User: The target is the UPF0102 protein DWV34_11015, from the Terrabacteria group.

Target sequence: MKNHRKTGMEKEETACRFLLTQGYEVIERNFYSRYGEIDIIARDGQYLVFAEVKYRRSTAFGYPGEAVDRRKQQKIHKTAEYYLFCRGMFDRPARFDVVEIIGKKIRVIKNAF

Starting minibinder sequence: MKEKEAKRILKMMKKMLKFLDKGLKGMPPKDARSVFRFNVRLFRRLYKRAKDMKAGEEIEEVAKKFEEIKAKYFPQ

Reply: All structures and binding outcomes here are computed predictions, not measurements.

User: What would you expect from a binder with aspartate in place of both Leu20 and Asn39?

Reply: Expect weaker binding, so the starting design remains the template, the best so far. Binder Asn39 rests against target Pro93 and hydrogen-bonds to the backbone of target Ala94, while binder Leu20 only grazes that proline. This candidate cannot be placed reliably. Burying a charge may be costly, but neither mutation can be blamed alone.

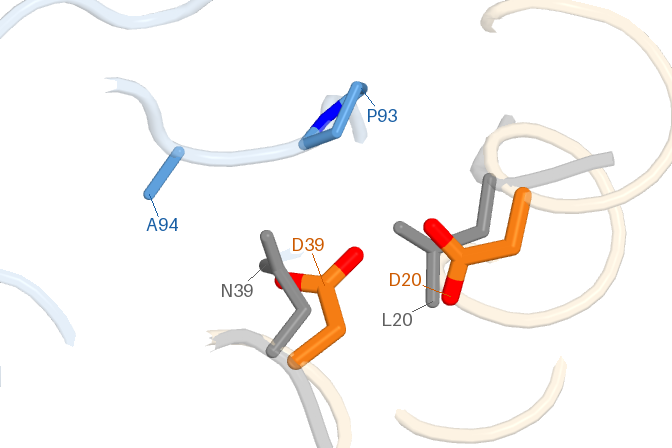
Aspartate in place of binder Leu20 and Asn39, overlaid on the earlier pose near target Pro93 and Ala94, with old side chains gray, new ones orange and target residues blue. Here and below, any dashes link polar atoms that lie close in one sampled model; some don't hold up in repeat predictions, and the text doesn't count them.

User: What does phenylalanine in place of binder Val35 do to affinity?

Reply: It leaves predicted affinity about the same, and the template stays. Valine, on the binder's second helix, lies against target Tyr47 and Arg95. The larger ring meets target Pro93 instead, apparently an even trade.

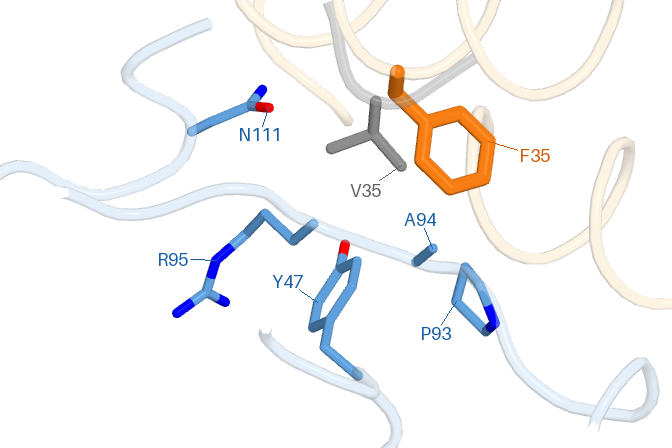
Phenylalanine in place of binder Val35, near target Tyr47, Pro93 and Arg95.

User: Say whether valine in place of binder Met16, with histidine in place of Lys22, raises binding.

Reply: It doesn't; predicted binding falls, and both are dropped. In the binder's first helix, Met16 shares a backbone-to-backbone hydrogen bond with target Phe90, and Lys22 brushes target Gln46. No dependable pose emerges for the candidate, so contacts cannot explain the loss.

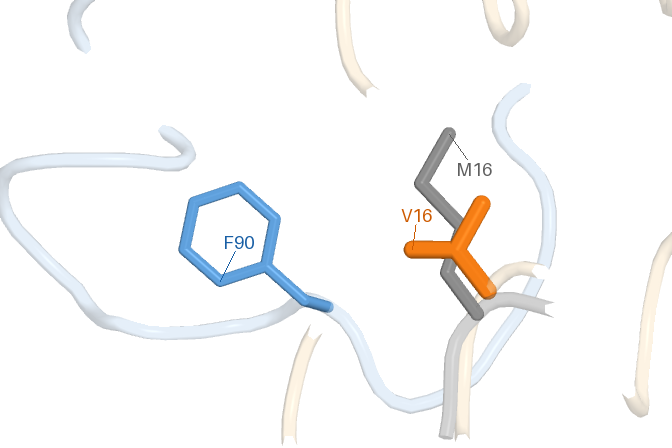
Valine in place of binder Met16, beside target Phe90.

User: Does valine in place of binder Phe19 tend to improve or spoil binding?

Reply: It improves predicted binding, and this candidate becomes the template. The first-helix phenylalanine lies against target Asp91 and Arg92, whereas valine meets target Gln46 and Pro93. Target Asp91 gains packing from binder Met12 and a salt bridge from binder Lys15. The smaller side chain may let the helix settle better against this loop, although that lysine nears the like-charged target Arg92 and binder Met27 slips from target Tyr47.

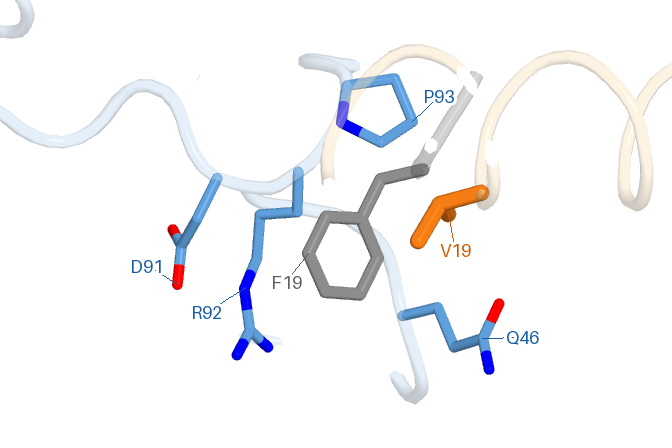
Valine in place of binder Phe19, near target Gln46, Asp91, Arg92 and Pro93.

User: Does histidine in place of Asn39 reduce the binder's hold?

Reply: No, the modelled hold is about the same, and the template keeps asparagine. Histidine preserves the contact with target Pro93 and the hydrogen bond to the backbone of target Ala94. It adds packing on that alanine, perhaps offset by binder Lys15 losing its salt bridge.

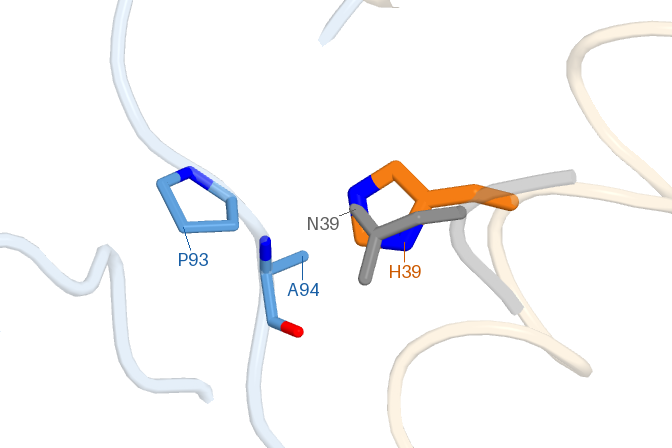
Histidine in place of binder Asn39, beside target Pro93 and Ala94.

User: What would you expect from histidine in place of binder Arg41?

Reply: Expect roughly unchanged binding, so the template stands. On the second helix, arginine forms a salt bridge with target Glu81. Histidine touches and hydrogen-bonds to the same glutamate, which seems an adequate substitute.

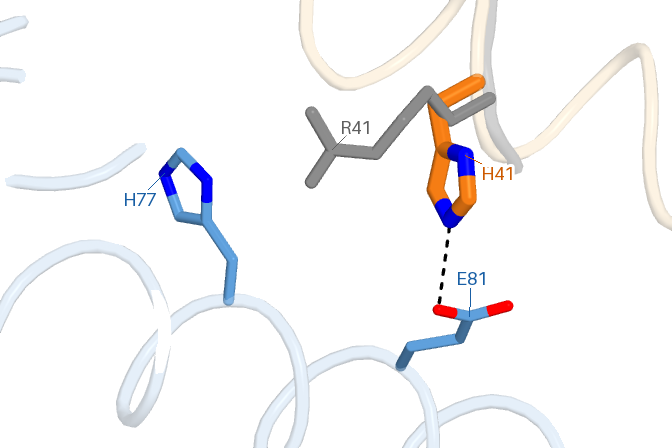
Histidine in place of binder Arg41, near target His77 and Glu81.

User: What happens to affinity with tyrosine in place of binder Phe38 and glutamine in place of Arg49?

Reply: Predicted affinity drops, and neither is kept. Binder Phe38 nestles among target His77, Glu81, Leu84, Ala94 and Phe96, while binder Arg49 leans on target Phe85. The candidate has no trustworthy pose. A hydroxyl may suit that largely nonpolar pocket poorly, but the glutamine could also contribute.

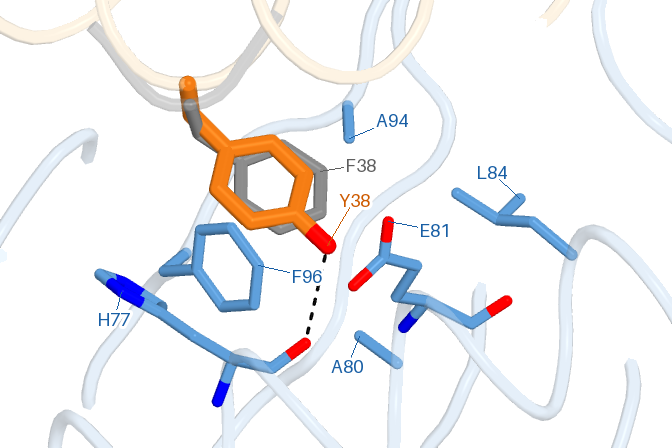
Tyrosine in place of binder Phe38, among target His77, Glu81, Leu84 and Phe96.

User: Say whether glycine in place of binder Leu42 raises binding.

Reply: It doesn't; predicted binding falls sharply, and the template stays. This second-helix leucine covers a hydrophobic patch of target Leu84, Phe85 and Phe90. With glycine, the binder's placement becomes uncertain. Removing the whole side chain probably leaves a gap and may also loosen the helix.

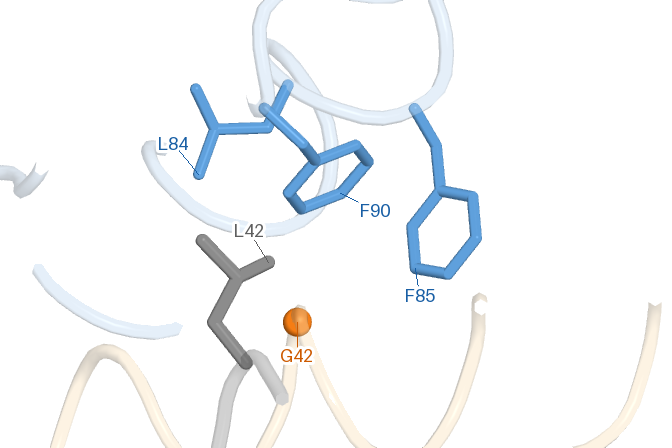
Glycine in place of binder Leu42, near target Leu84, Phe85 and Phe90.

User: Does methionine in place of binder Phe38, with lysine in place of Asn39, improve or spoil binding?

Reply: It is predicted to spoil it badly, so both are discarded. No reliable pose remains. The pair replaces the rigid ring in the target's pocket with a flexible chain and puts a charge where asparagine bonds to the backbone of target Ala94. Either could be responsible.

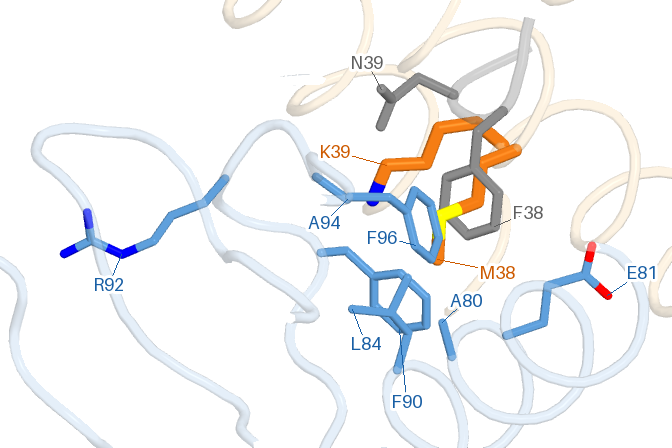
Methionine in place of binder Phe38 and lysine in place of Asn39, near target Leu84, Ala94 and Phe96.

User: Does valine in place of Met27 weaken the binder's hold?

Reply: No, the computed hold is essentially unaffected, and methionine stays. At this binder loop position, methionine skims target Tyr47 and valine sits against it more fully. Binder Met12 and Lys15 lose contact with target Asp91, however, which may cancel the added packing.

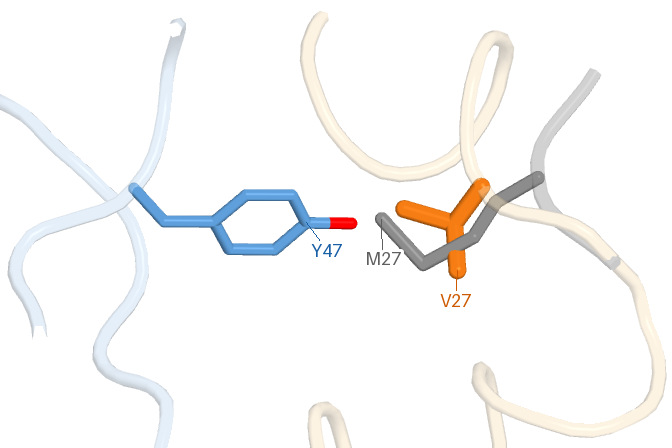
Valine in place of binder Met27 beside target Tyr47, with the old binder overlaid on the new pose.

User: What would you expect from serine in place of binder Asp31 and valine in place of Leu42?

Reply: Expect stronger binding; both mutations enter the template. Serine touches target Asn111, as aspartate does. Valine keeps only target Phe85 from leucine's patch, while binder Phe38 gains contact with target Ala80. A smaller but still hydrophobic neighbor may let that ring seat better, or removing the aspartate's charge may help; this candidate cannot separate the two.

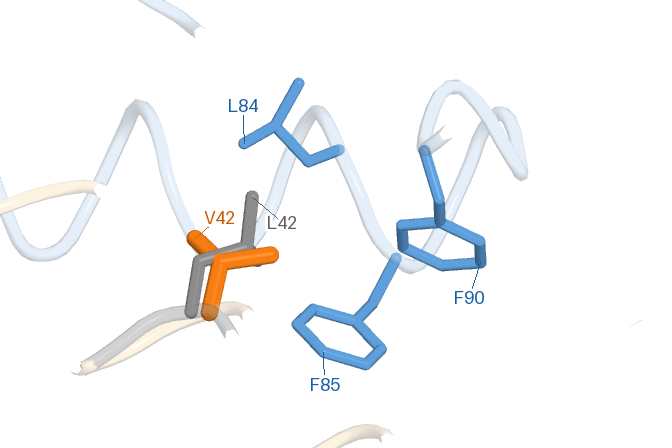
Valine in place of binder Leu42, near target Leu84, Phe85 and Phe90.

User: What do glycine in place of binder Ser31 and glutamate in place of Phe38 do to affinity?

Reply: They greatly reduce predicted affinity, and the template stands. Binder Ser31 touches target Asn111 and binder Phe38 fills the pocket, but the candidate cannot be positioned with confidence. A carboxylate beside target Leu84 and Phe96 is plausibly costly, though glycine may also destabilize the second helix.

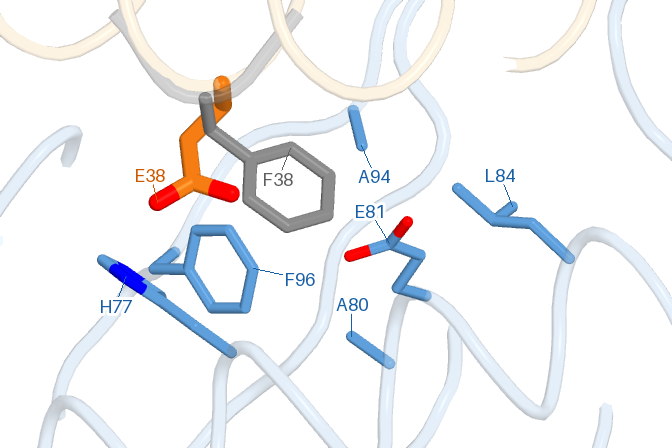
Glutamate in place of binder Phe38, overlaid on the earlier pose among target Ala80, Glu81, Leu84 and Phe96.

User: Say whether histidine in place of binder Asn39 raises binding on the current template.

Reply: It doesn't; this time predicted binding falls, so asparagine stays. Histidine again retains the contact with target Pro93 and the bond to target Ala94. Elsewhere, binder Met12, Met16 and Val19 lose packing on target Asp91, Pro93 and Gln46 respectively, while other contacts form. Since the same mutation is neutral on the earlier template, its effect seems to depend on the surrounding residues.

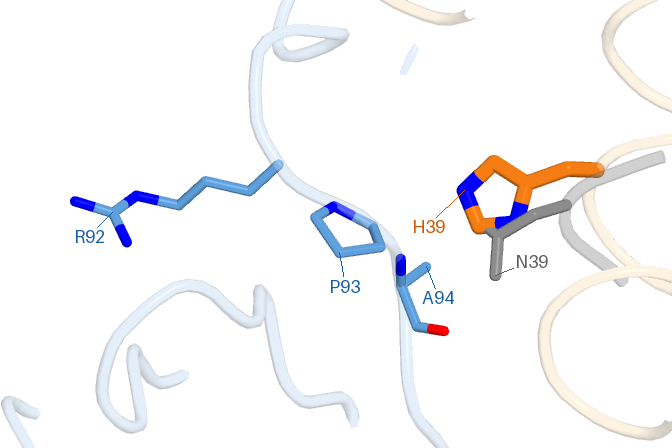
Histidine in place of binder Asn39, near target Arg92, Pro93 and Ala94.

User: Does isoleucine in place of binder Ser34, with alanine in place of Val35, tend to improve or spoil binding?

Reply: It spoils modelled binding, and neither is kept. Serine hydrogen-bonds to the backbone of target Phe113, whereas isoleucine can only lean on that residue. Valine rests on target Asn111, which the shorter alanine hardly reaches. Both changes may loosen the second helix's grip on the target's tail.

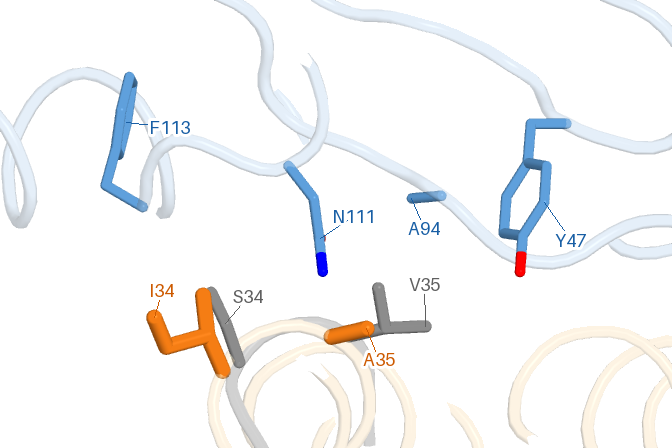
Isoleucine in place of binder Ser34 and alanine in place of Val35, near target Ala94, Asn111 and Phe113.

User: Does lysine in place of Ser34, with proline in place of Ala55, reduce the binder's hold?

Reply: No, the predicted hold becomes firmer, and this is the new template. Lysine trades serine's bond to target Phe113 for hydrogen bonds to the backbone of target Asn111 and Ala112, and lies along that whole stretch. Its long chain and amine tip seem suited to exposed backbone. Binder position 55, in a loop, makes no lasting target contact before or after, so lysine is the likelier contributor, though it is not tried alone.

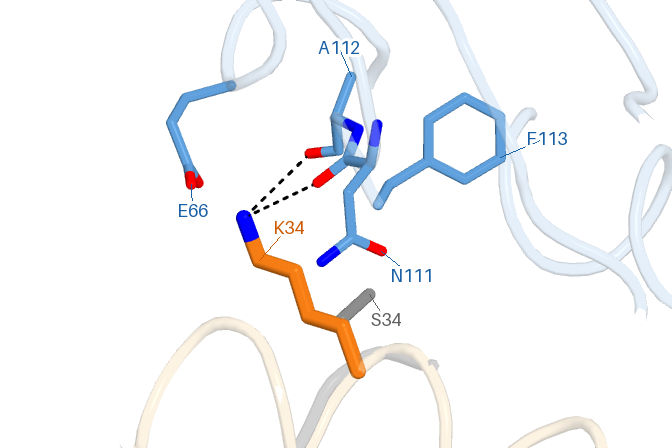
Lysine in place of binder Ser34, near target Glu66, Asn111, Ala112 and Phe113.

User: What would you expect from asparagine in place of binder Gly23 and leucine in place of Val35?

Reply: Expect roughly unchanged binding, and the same template. Both original residues only graze target Tyr47. Asparagine hydrogen-bonds to it, and leucine presses against it and target Arg95. These added contacts bring no clear benefit, for reasons the structure does not reveal.

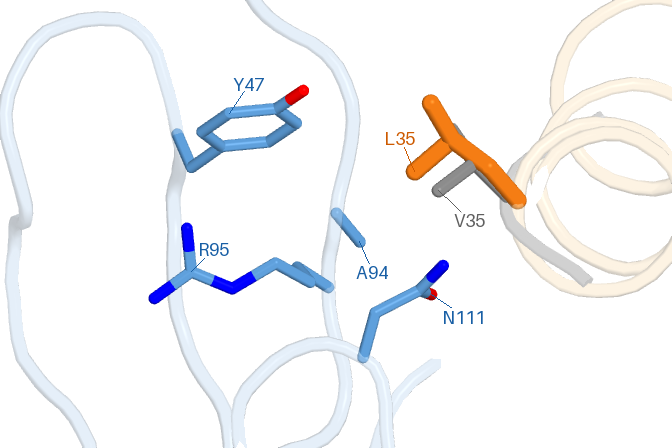
Leucine in place of binder Val35, near target Tyr47 and Arg95.

User: What do alanine in place of binder Ser31 and histidine in place of Asn39 do to affinity?

Reply: They reduce computed affinity, and both are dropped. Alanine keeps serine's backbone hydrogen bond to target Asn111, and histidine keeps the bond to target Ala94. The cost may lie elsewhere, since target Asp91 loses its packing with binder Met12 and its salt bridge with binder Lys15.

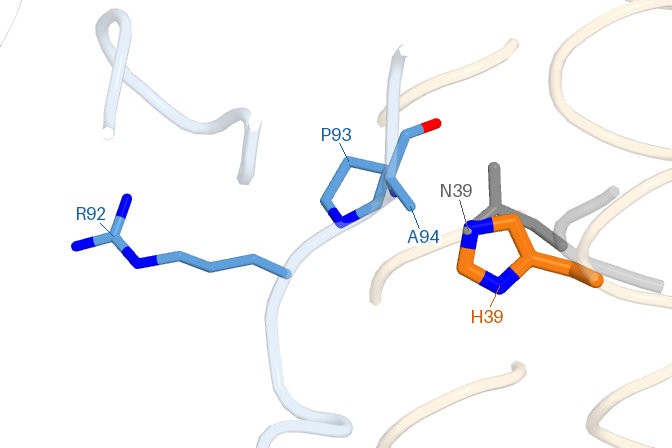
Histidine in place of binder Asn39, beside target Arg92, Pro93 and Ala94.

User: Say whether glutamate in place of binder Met27, with glutamine in place of Arg49, raises binding.

Reply: It doesn't; predicted binding is far weaker, and the template stays. Glutamate gives up methionine's faint touch on target Tyr47, and glutamine scarcely reaches target Phe85, where arginine lies against the ring. Binder Lys15 also loses its salt bridge to target Asp91. These losses may add up, but each mutation's share is unknown.

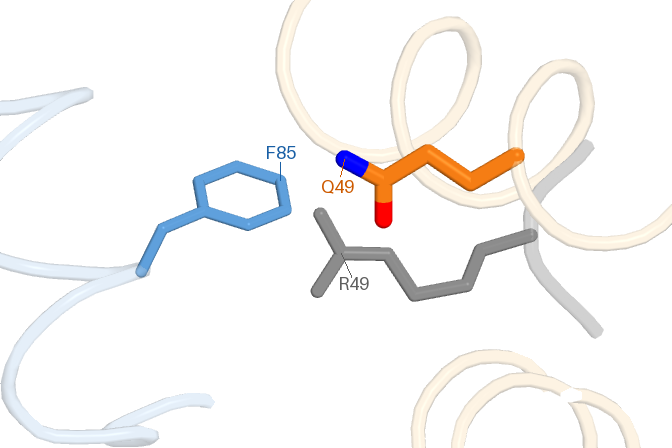
Glutamine in place of binder Arg49, beside target Phe85.

User: Does arginine in place of both Met12 and Leu46 in the binder improve or spoil binding?

Reply: It is predicted to spoil it severely, so neither is kept. Binder Arg12 retains methionine's contacts with target Phe90 and Asp91 and adds a hydrogen bond to the backbone of target Gly88. Binder Arg46 still touches target Phe90 but loses leucine's contact with target Phe85, as does binder Arg45. Crowding charges around this aromatic patch probably costs more than the new bond returns.

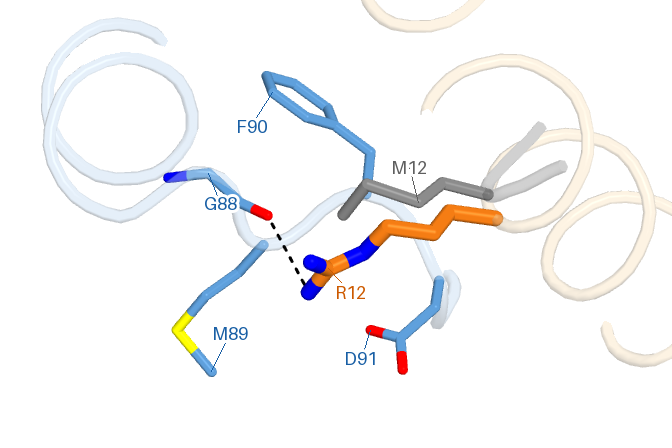
Arginine in place of binder Met12, near target Gly88, Phe90 and Asp91.

User: Which design is best overall?

Reply: The current template, which is predicted to bind far better than the starting binder. It carries valine in place of Phe19, serine in place of Asp31, lysine in place of Ser34, valine in place of Leu42 and proline in place of Ala55.

Final sequence: MKEKEAKRILKMMKKMLKVLDKGLKGMPPKSARKVFRFNVRVFRRLYKRAKDMKPGEEIEEVAKKFEEIKAKYFPQ

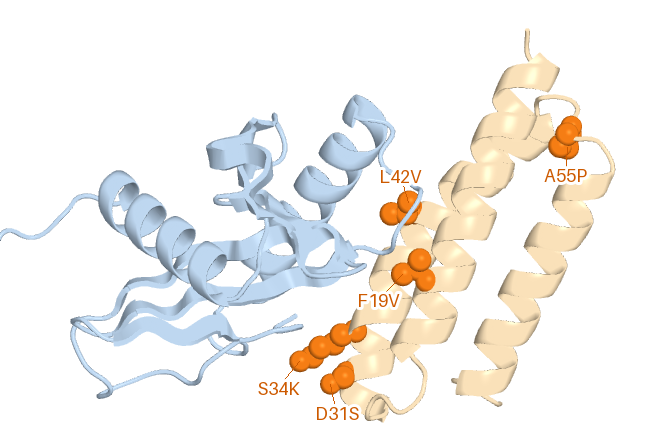
The whole final complex, with the target pale blue, the binder pale orange and side chains that differ from the start as orange spheres.

User: What does this target want from a binder?

Reply: The predictions favor a hydrophobic center: phenylalanine at binder position 38 for the pocket around target Ala80, Leu84 and Phe96, and nonpolar side chains such as binder Met12, Val42 and Leu46 over target Leu84, Phe85 and Phe90. Along the target loop from Asp91 to Pro93, they favor binder Met16 and a compact valine over phenylalanine at position 19.

Around that center, they favor polar partners for the target's backbone: binder Asn39 for target Ala94, and probably binder Lys34 for target Asn111 and Ala112. Binder Lys15 pairs with target Asp91, binder Arg41 and Arg45 pair with target Glu81, and binder Arg49 rests on target Phe85. Histidine serves about as well at binder position 41, and extra contact with target Tyr47 brings little.

The predictions argue against glycine at binder position 42, and histidine at 39 is neutral at best. On the less direct evidence of paired mutations, they also disfavor replacing binder Phe38 or Arg49, or putting charges at binder positions 12, 39 and 46.